The target is an archaeal transcriptional regulator of the Lrp/AsnC family: MSADSSPAGRSYVLVEVEPGKEEYVIPQLRKMPNVTMVDFVHGDYDVVCVLEGPVRDVDRTVIEIRRIPYIRRTVTLTAFKARLK

The starting binder is an antibody Fv, numbered sequentially along each chain: VH: EVQLQESGPSLVKPSQTLSLTCSVTGDSVSKQQWSWIRKFPGNKLEYMGYINYIGRTGYHPSLKSRISITRDTSKNQYYLQLNSVTTEDTATYYCASPFYYVWGAGTTVTVSS VL: DIVLTQSPATLSVTPGDSVSLSCRASQSVGLFLHWYQQKSHESPRLLIKYANQLASGIPSRFSGSGSGTDFTLSINSVETEDFGMYFCQQDLGDLQTFGGGTKLEIK

Computed backbone of the complex, before any changes:
Amino acid sequence: MSADSSPAGRSYVLVEVEPGKEEYVIPQLRKMPNVTMVDFVHGDYDVVCVLEGPVRDVDRTVIEIRRIPYIRRTVTLTAFKARLK
Amino acid sequence: EVQLQESGPSLVKPSQTLSLTCSVTGDSVSKQQWSWIRKFPGNKLEYMGYINYIGRTGYHPSLKSRISITRDTSKNQYYLQLNSVTTEDTATYYCASPFYYVWGAGTTVTVSS
Amino acid sequence: DIVLTQSPATLSVTPGDSVSLSCRASQSVGLFLHWYQQKSHESPRLLIKYANQLASGIPSRFSGSGSGTDFTLSINSVETEDFGMYFCQQDLGDLQTFGGGTKLEIK
Repeated sequence: MSADSSPAGRSYVLVEVEPGKEEYVIPQLRKMPNVTMVDFVHGDYDVVCVLEGPVRDVDRTVIEIRRIPYIRRTVTLTAFKARLK
Repeated sequence: EVQLQESGPSLVKPSQTLSLTCSVTGDSVSKQQWSWIRKFPGNKLEYMGYINYIGRTGYHPSLKSRISITRDTSKNQYYLQLNSVTTEDTATYYCASPFYYVWGAGTTVTVSS
Repeated sequence: DIVLTQSPATLSVTPGDSVSLSCRASQSVGLFLHWYQQKSHESPRLLIKYANQLASGIPSRFSGSGSGTDFTLSINSVETEDFGMYFCQQDLGDLQTFGGGTKLEIK
């Protein structure tokens, strides 16, 4: 089974934020290039961002996301379209 | 590296429309958020508004009825249009990149009869 | 709208002095405050982002501190090239605001 990038070059960036600081961070994430959606989530991470674009542009944006205050860590999950036959 | 350059008239008459162009090099105008900022005589800065990477705009409330920010991806430019200007719109106008923290050199516009 | 008040309006010093510039916000901006320097006939130059992160290429004599509503830009041992205007900028929401500036001038 081969995987390829999503048609729109989609990535999911999982963000862990210092407790109680999400209200400061979410507006910053919405302003970042390539970010099309920002959601609160429950689990090991606090926020999920959907990014659209070429991997190079997404990687550049993730570097800048990590510089935003109150962000503890991020994980980038690059979407691949699974080939189903 | 990203560079921004403002261009447009240096003199505009009251009640006319001020139109400025920002030429962008080093990145695509369609991939970032871009801003217009102005500095009045006396060094006060006002954030006028932005156009983001999907083409949505946000404007300072005091300008909302008369400002427009647009872009042209084929020319890699974005634009400021400010309608019905008065002498109080005399300022140095900057285009800026919030993501890169880079400003253009600025262009001074005088509004007078 | 978040008002940023900078003080003093003018600061006269001799090269070698150490100085602190104040920026106060009308409501909390967390760490989302930036400092710029602007010299005559130049575009603004980023010094500090996010209250305390030194920008690339800026000398280590510049530093920033504070959070919430009270912020300070410090210059340790002012050099002749440091004279000019200094602005703070808040970047919390969609629409940024700027302080009125502090002019750093030679005594």

The light chain meets target helix residues Tyr24, Gln28, Lys31, Glu64 and Arg67, and the loop from Ile68 to Tyr70. The heavy chain lies against Met32 to Thr36 and reaches Asp57, Arg60 and Glu64. All structures and binding changes described here are computational predictions, not observations.

## Light L31M

Light Leu31, in CDR-L1, packs against target Pro69 and Tyr70, with a backbone hydrogen bond to the latter. Its replacement is computed to be favorable, and the mutant becomes the template. Methionine keeps the same contacts, so any advantage may lie in how its flexible chain fits the two rings.

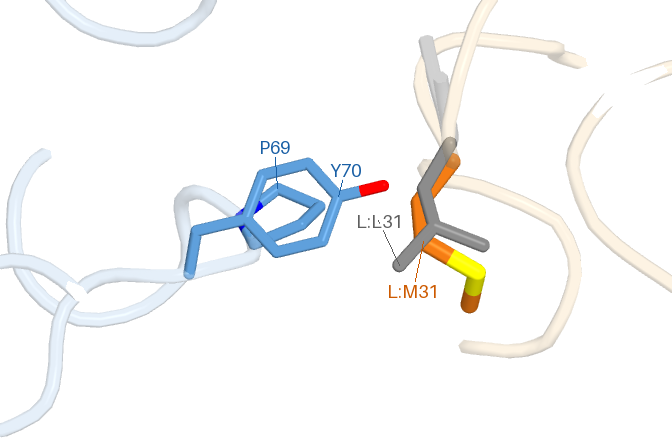
Light L31M beside target Pro69 and Tyr70, with the old side chain gray, the new one orange and target residues blue. Throughout, dashed lines are the polar contacts of just the one model drawn; only those that persist from model to model count as bonds in the text.

## Heavy W34R + F99G

Heavy Trp34, in CDR-H1, has no stable target contact, while heavy Phe99, in CDR-H3, rests on target Met32, Pro33, Arg60 and Glu64. The pair is computed to be favorable, and both mutations enter the template.

Arg34 also lacks stable contact, and Gly99 only grazes the target. Heavy Asp27 and Tyr100 lose their bonds to target Arg60, and heavy Tyr53 leaves Asn34. In exchange, heavy Lys31 forms a backbone hydrogen bond with target Asn34, heavy Tyr100 settles on Pro33, and light Tyr50 hydrogen-bonds to Gln28. Removing bulk may let the binder reseat, although neither mutation can be credited alone.

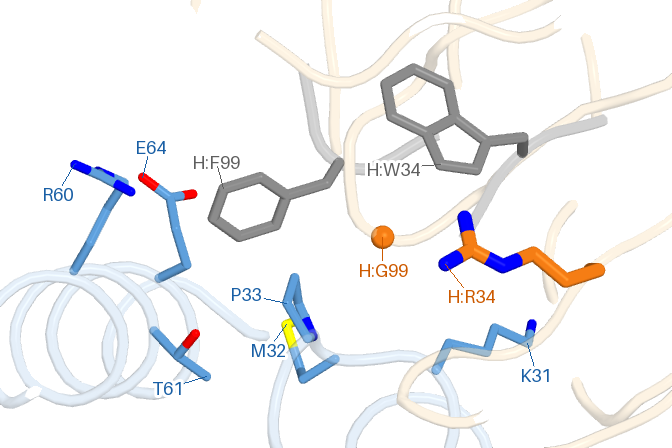
Heavy W34R + F99G with target Lys31 to Pro33, Arg60, Thr61 and Glu64.

## Heavy Q32F

Heavy Gln32, in CDR-H1, lies against target Pro33. Phenylalanine here is computed to be unfavorable. The ring keeps that contact, but heavy Tyr100 loses Pro33 and light Tyr50 loses its bond to Gln28, suggesting that the bulk disturbs the fit.

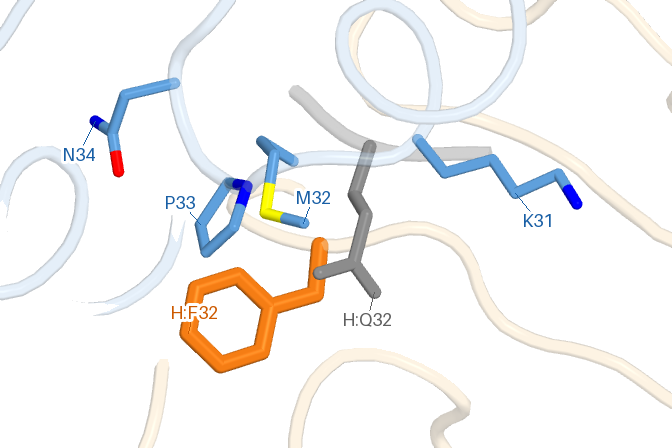
Heavy Q32F near target Lys31 to Asn34.

## Light F32A + Q53L

Light Phe32, in CDR-L1, contacts target Tyr24, Gln28, Pro69 and Tyr70; light Gln53, in CDR-L2, hydrogen-bonds to the Arg67 backbone. This mutant is computed to be strongly unfavorable. Ala32 makes no lasting contact, Leu53 merely packs on Arg67, and heavy-chain contacts rearrange. The missing ring is a likely cause, though the lost hydrogen bond may contribute.

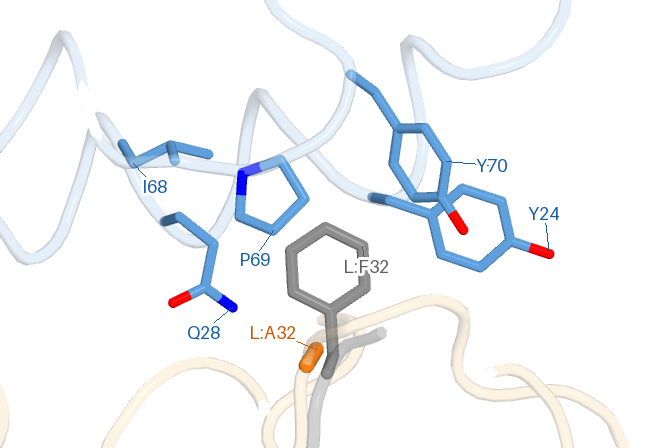
Light F32A with target Tyr24, Gln28 and Ile68 to Tyr70.

## Light L92Y

Light Leu92, in CDR-L3, leans on target Tyr24. The change to tyrosine is computed to be unfavorable. The Tyr24 contact survives, but the bond from light Tyr50 to target Gln28 disappears, perhaps because the larger ring shifts the light chain.

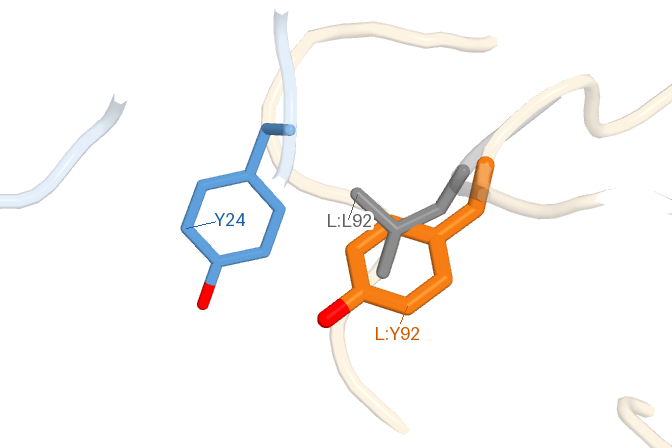
Light L92Y against target Tyr24.

## Light G30L

Light Gly30, in CDR-L1, only brushes target Tyr70. Leucine is computed to be favorable and joins the template. It packs against target Lys21, Tyr24 and Tyr70, probably covering nonpolar surface that glycine leaves exposed, and no other contact is lost.

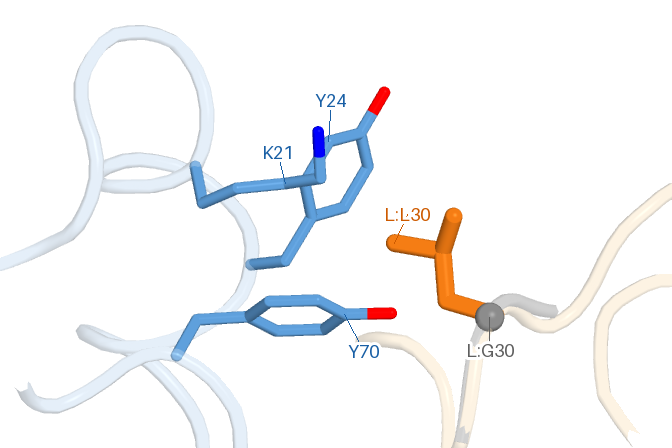
Light G30L with target Lys21, Tyr24 and Tyr70.

## Heavy Q32D + G99Y

Heavy Gln32 sits on target Pro33, and heavy Gly99 scarcely reaches Lys31 and Pro33. Together the mutations are computed to be strongly unfavorable.

Asp32 stays on Pro33, while Tyr99 contacts Pro33, Arg60, Thr61 and Glu64 and hydrogen-bonds to the Arg60 backbone. However, heavy Tyr100 loses Pro33 and light Tyr50 its bond to Gln28. The ring may undo the earlier reseating, or a charge against proline may be costly; added contacts do not guarantee a better design.

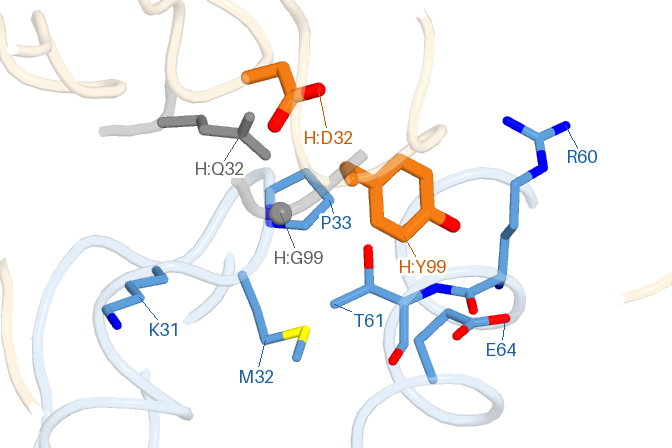
Heavy Q32D + G99Y with target Lys31 to Pro33, Arg60, Thr61 and Glu64.

## Heavy Q32Y

Heavy Gln32, the neighbor of target Pro33, now becomes tyrosine. The effect is computed to be unfavorable. Unchanged contacts offer no explanation, but the agreement with phenylalanine suggests that aromatic rings suit this position poorly.

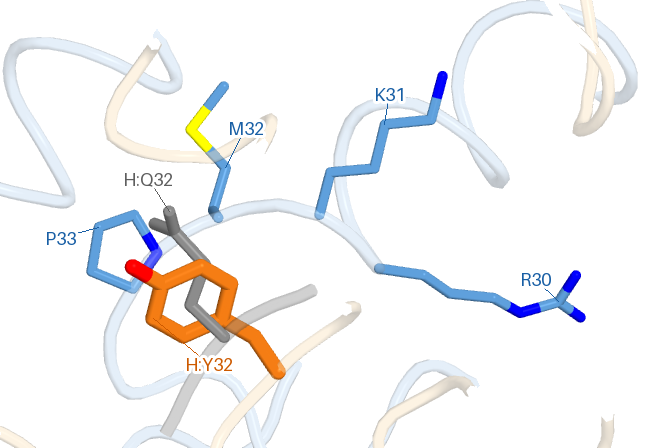
Heavy Q32Y beside target Arg30 to Pro33.

## Heavy Y53Q + light F32W

Heavy Tyr53, in CDR-H2, packs against target Arg30 and Thr36, and light Phe32 against Tyr24, Gln28, Pro69 and Tyr70. The combination is computed to be unfavorable. Gln53 hydrogen-bonds to the backbone of Arg30, Met32 and Val35, while Trp32 adds Val25 and Ile68 to its contacts. The polar bonds may not repay the lost packing, or tryptophan may crowd its site.

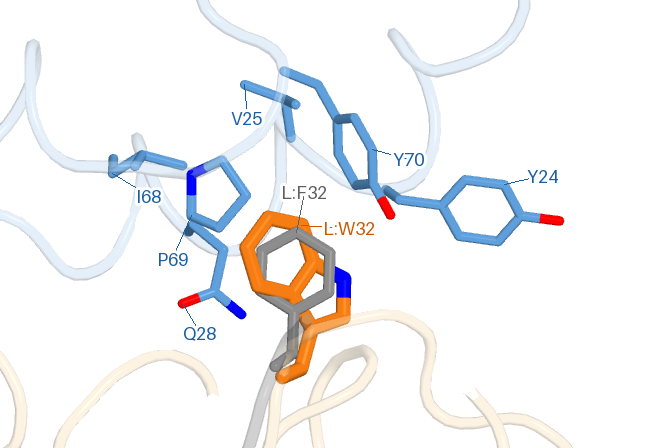
Light F32W among target Tyr24, Val25, Gln28 and Ile68 to Tyr70.

## Light D91Q

Light Asp91, in CDR-L3, makes a salt bridge with target Lys31 and a backbone hydrogen bond to Gln28. Removing its charge is computed to be unfavorable. Gln91 retains the backbone bond but only packs on Lys31, and light Tyr50 loses its bond to Gln28. Light Asp94 takes over the salt bridge, apparently without compensating fully.

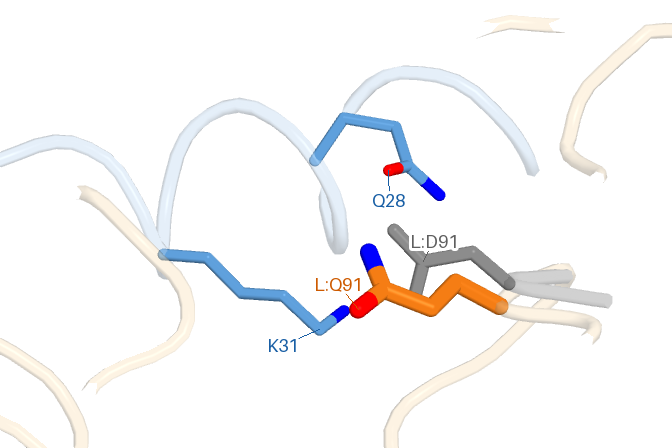
Light D91Q with target Gln28 and Lys31.

## Heavy K31R

Heavy Lys31, in CDR-H1, is hydrogen-bonded to target Asn34, backbone to backbone. Arginine is computed to be neutral, and the template keeps lysine. The bond persists, as expected for one that involves no side chain.

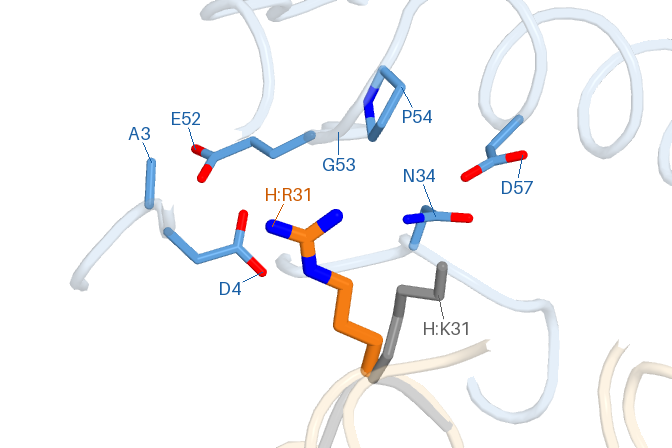
Heavy K31R near target Asn34, Glu52 and Asp57.

## Heavy S28L + light F32I

Heavy Ser28, in CDR-H1, makes no consistent target contact, whereas light Phe32 spans target Tyr24, Gln28, Pro69 and Tyr70. The mutant is computed to be unfavorable. Leu28 likewise finds no partner, Ile32 retains only Gln28, and light Tyr50 slips off Arg67. A branched aliphatic chain probably cannot replace the broad ring, though the mutations are not tested separately.

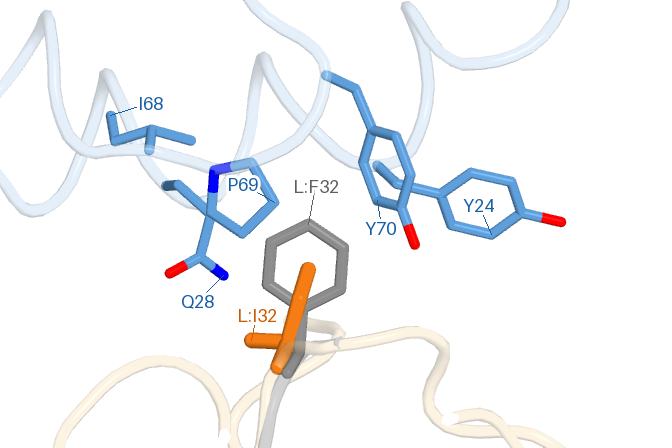
Light F32I with target Tyr24, Gln28 and Ile68 to Tyr70.

## Light F32E

Here light Phe32 alone is mutated, at its site between target Tyr24, Gln28, Pro69 and Tyr70. Glutamate is computed to be strongly unfavorable. The complex cannot be modelled reliably, so the new contacts are unknown. Losing the ring and placing a charge in a largely nonpolar site are both plausible penalties.

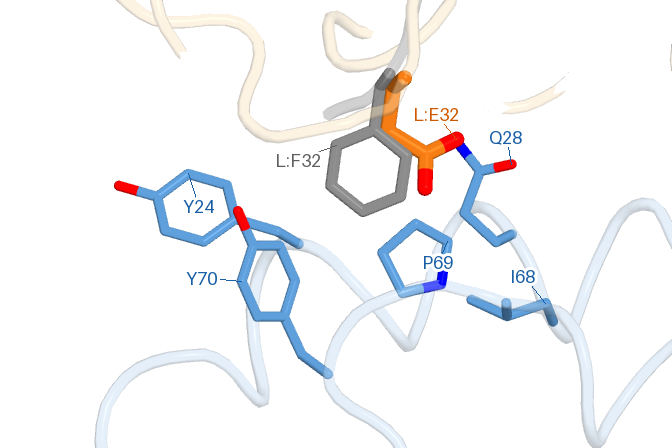
Light F32E overlaid on the template's pose, with target Tyr24, Gln28 and Ile68 to Tyr70.

## Heavy Y100V

Heavy Tyr100, in CDR-H3, rests on target Pro33. Valine is computed to make little difference and is not adopted. It still reaches Pro33, and heavy Gln33 gains contact with target Lys31, so the ring seems dispensable.

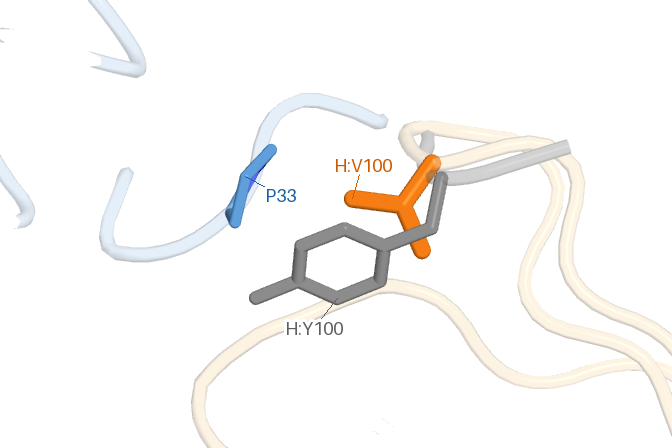
Heavy Y100V against target Pro33.

## Light L92I

Light Leu92, which touches target Tyr24, is exchanged for its isomer. Binding is computed to be essentially unchanged, and leucine stays. Isoleucine preserves the contact, suggesting that either aliphatic shape fits where tyrosine does less well.

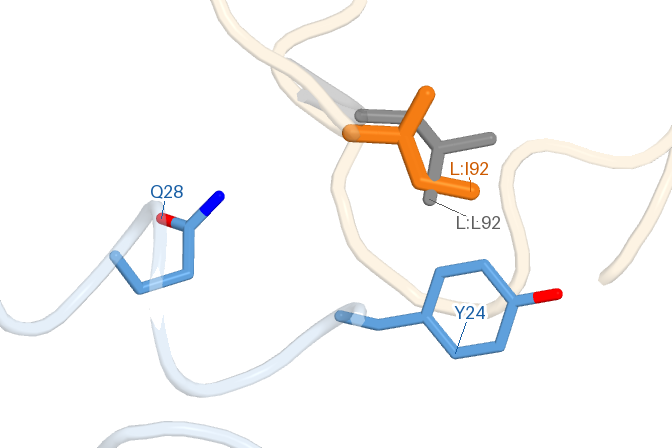
Light L92I near target Tyr24 and Gln28.

## Heavy G99T + light F32N

Heavy Gly99 skims target Lys31 and Pro33, while light Phe32 engages Tyr24, Gln28, Pro69 and Tyr70. This pair is computed to be strongly unfavorable. Thr99 packs on Pro33, but Asn32 hardly reaches Tyr24 and Gln28, and heavy Tyr53 loses Arg30. The loss of the ring probably dominates, although threonine's share is unknown.

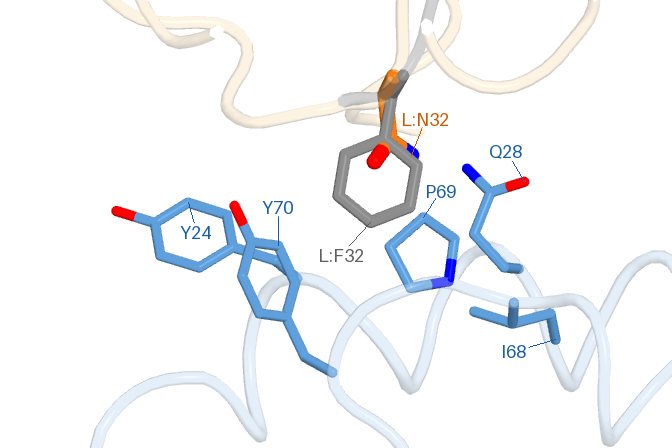
Light F32N with target Tyr24, Gln28 and Ile68 to Tyr70.

## The final design and the target's preferences

The best design carries light G30L + L31M and heavy W34R + F99G: VH: EVQLQESGPSLVKPSQTLSLTCSVTGDSVSKQQRSWIRKFPGNKLEYMGYINYIGRTGYHPSLKSRISITRDTSKNQYYLQLNSVTTEDTATYYCASPGYYVWGAGTTVTVSS VL: DIVLTQSPATLSVTPGDSVSLSCRASQSVLMFLHWYQQKSHESPRLLIKYANQLASGIPSRFSGSGSGTDFTLSINSVETEDFGMYFCQQDLGDLQTFGGGTKLEIK

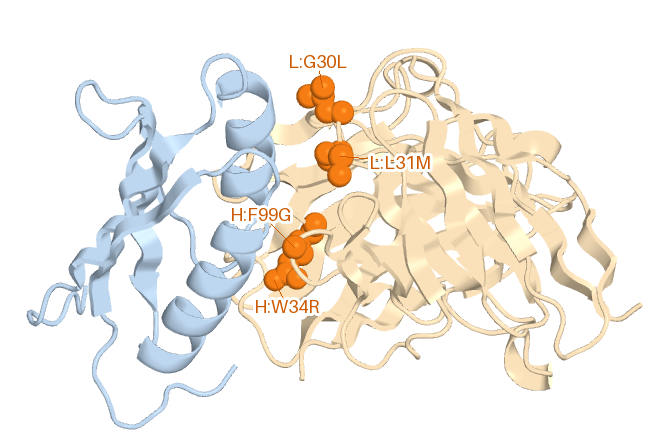
The final complex, with the target pale blue, the binder pale orange and mutated side chains as orange spheres.

This design is predicted to bind far better than the starting Fv, with a confidently modelled interface. The predictions favor nonpolar coverage of target Tyr24, Pro69 and Tyr70, using leucine at light 30, methionine at light 31, phenylalanine at light 32, and leucine or isoleucine at light 92. Around this core, they favor aspartate at light 91, facing target Lys31. Light Tyr50 and Gln53 also hydrogen-bond to target Gln28 and Arg67, and light Lys49 pairs with Glu64, though none is tested alone.

On the heavy chain, the predictions favor glutamine at 32 beside target Pro33, and glycine at 99 together with arginine at 34. Heavy 31 accepts lysine or arginine, and heavy 100 tyrosine or valine. They argue against aromatic rings at heavy 32, tyrosine at light 92 and removing the charge at light 91. Above all they favor keeping light Phe32, since every mutant that replaces it is computed to be unfavorable.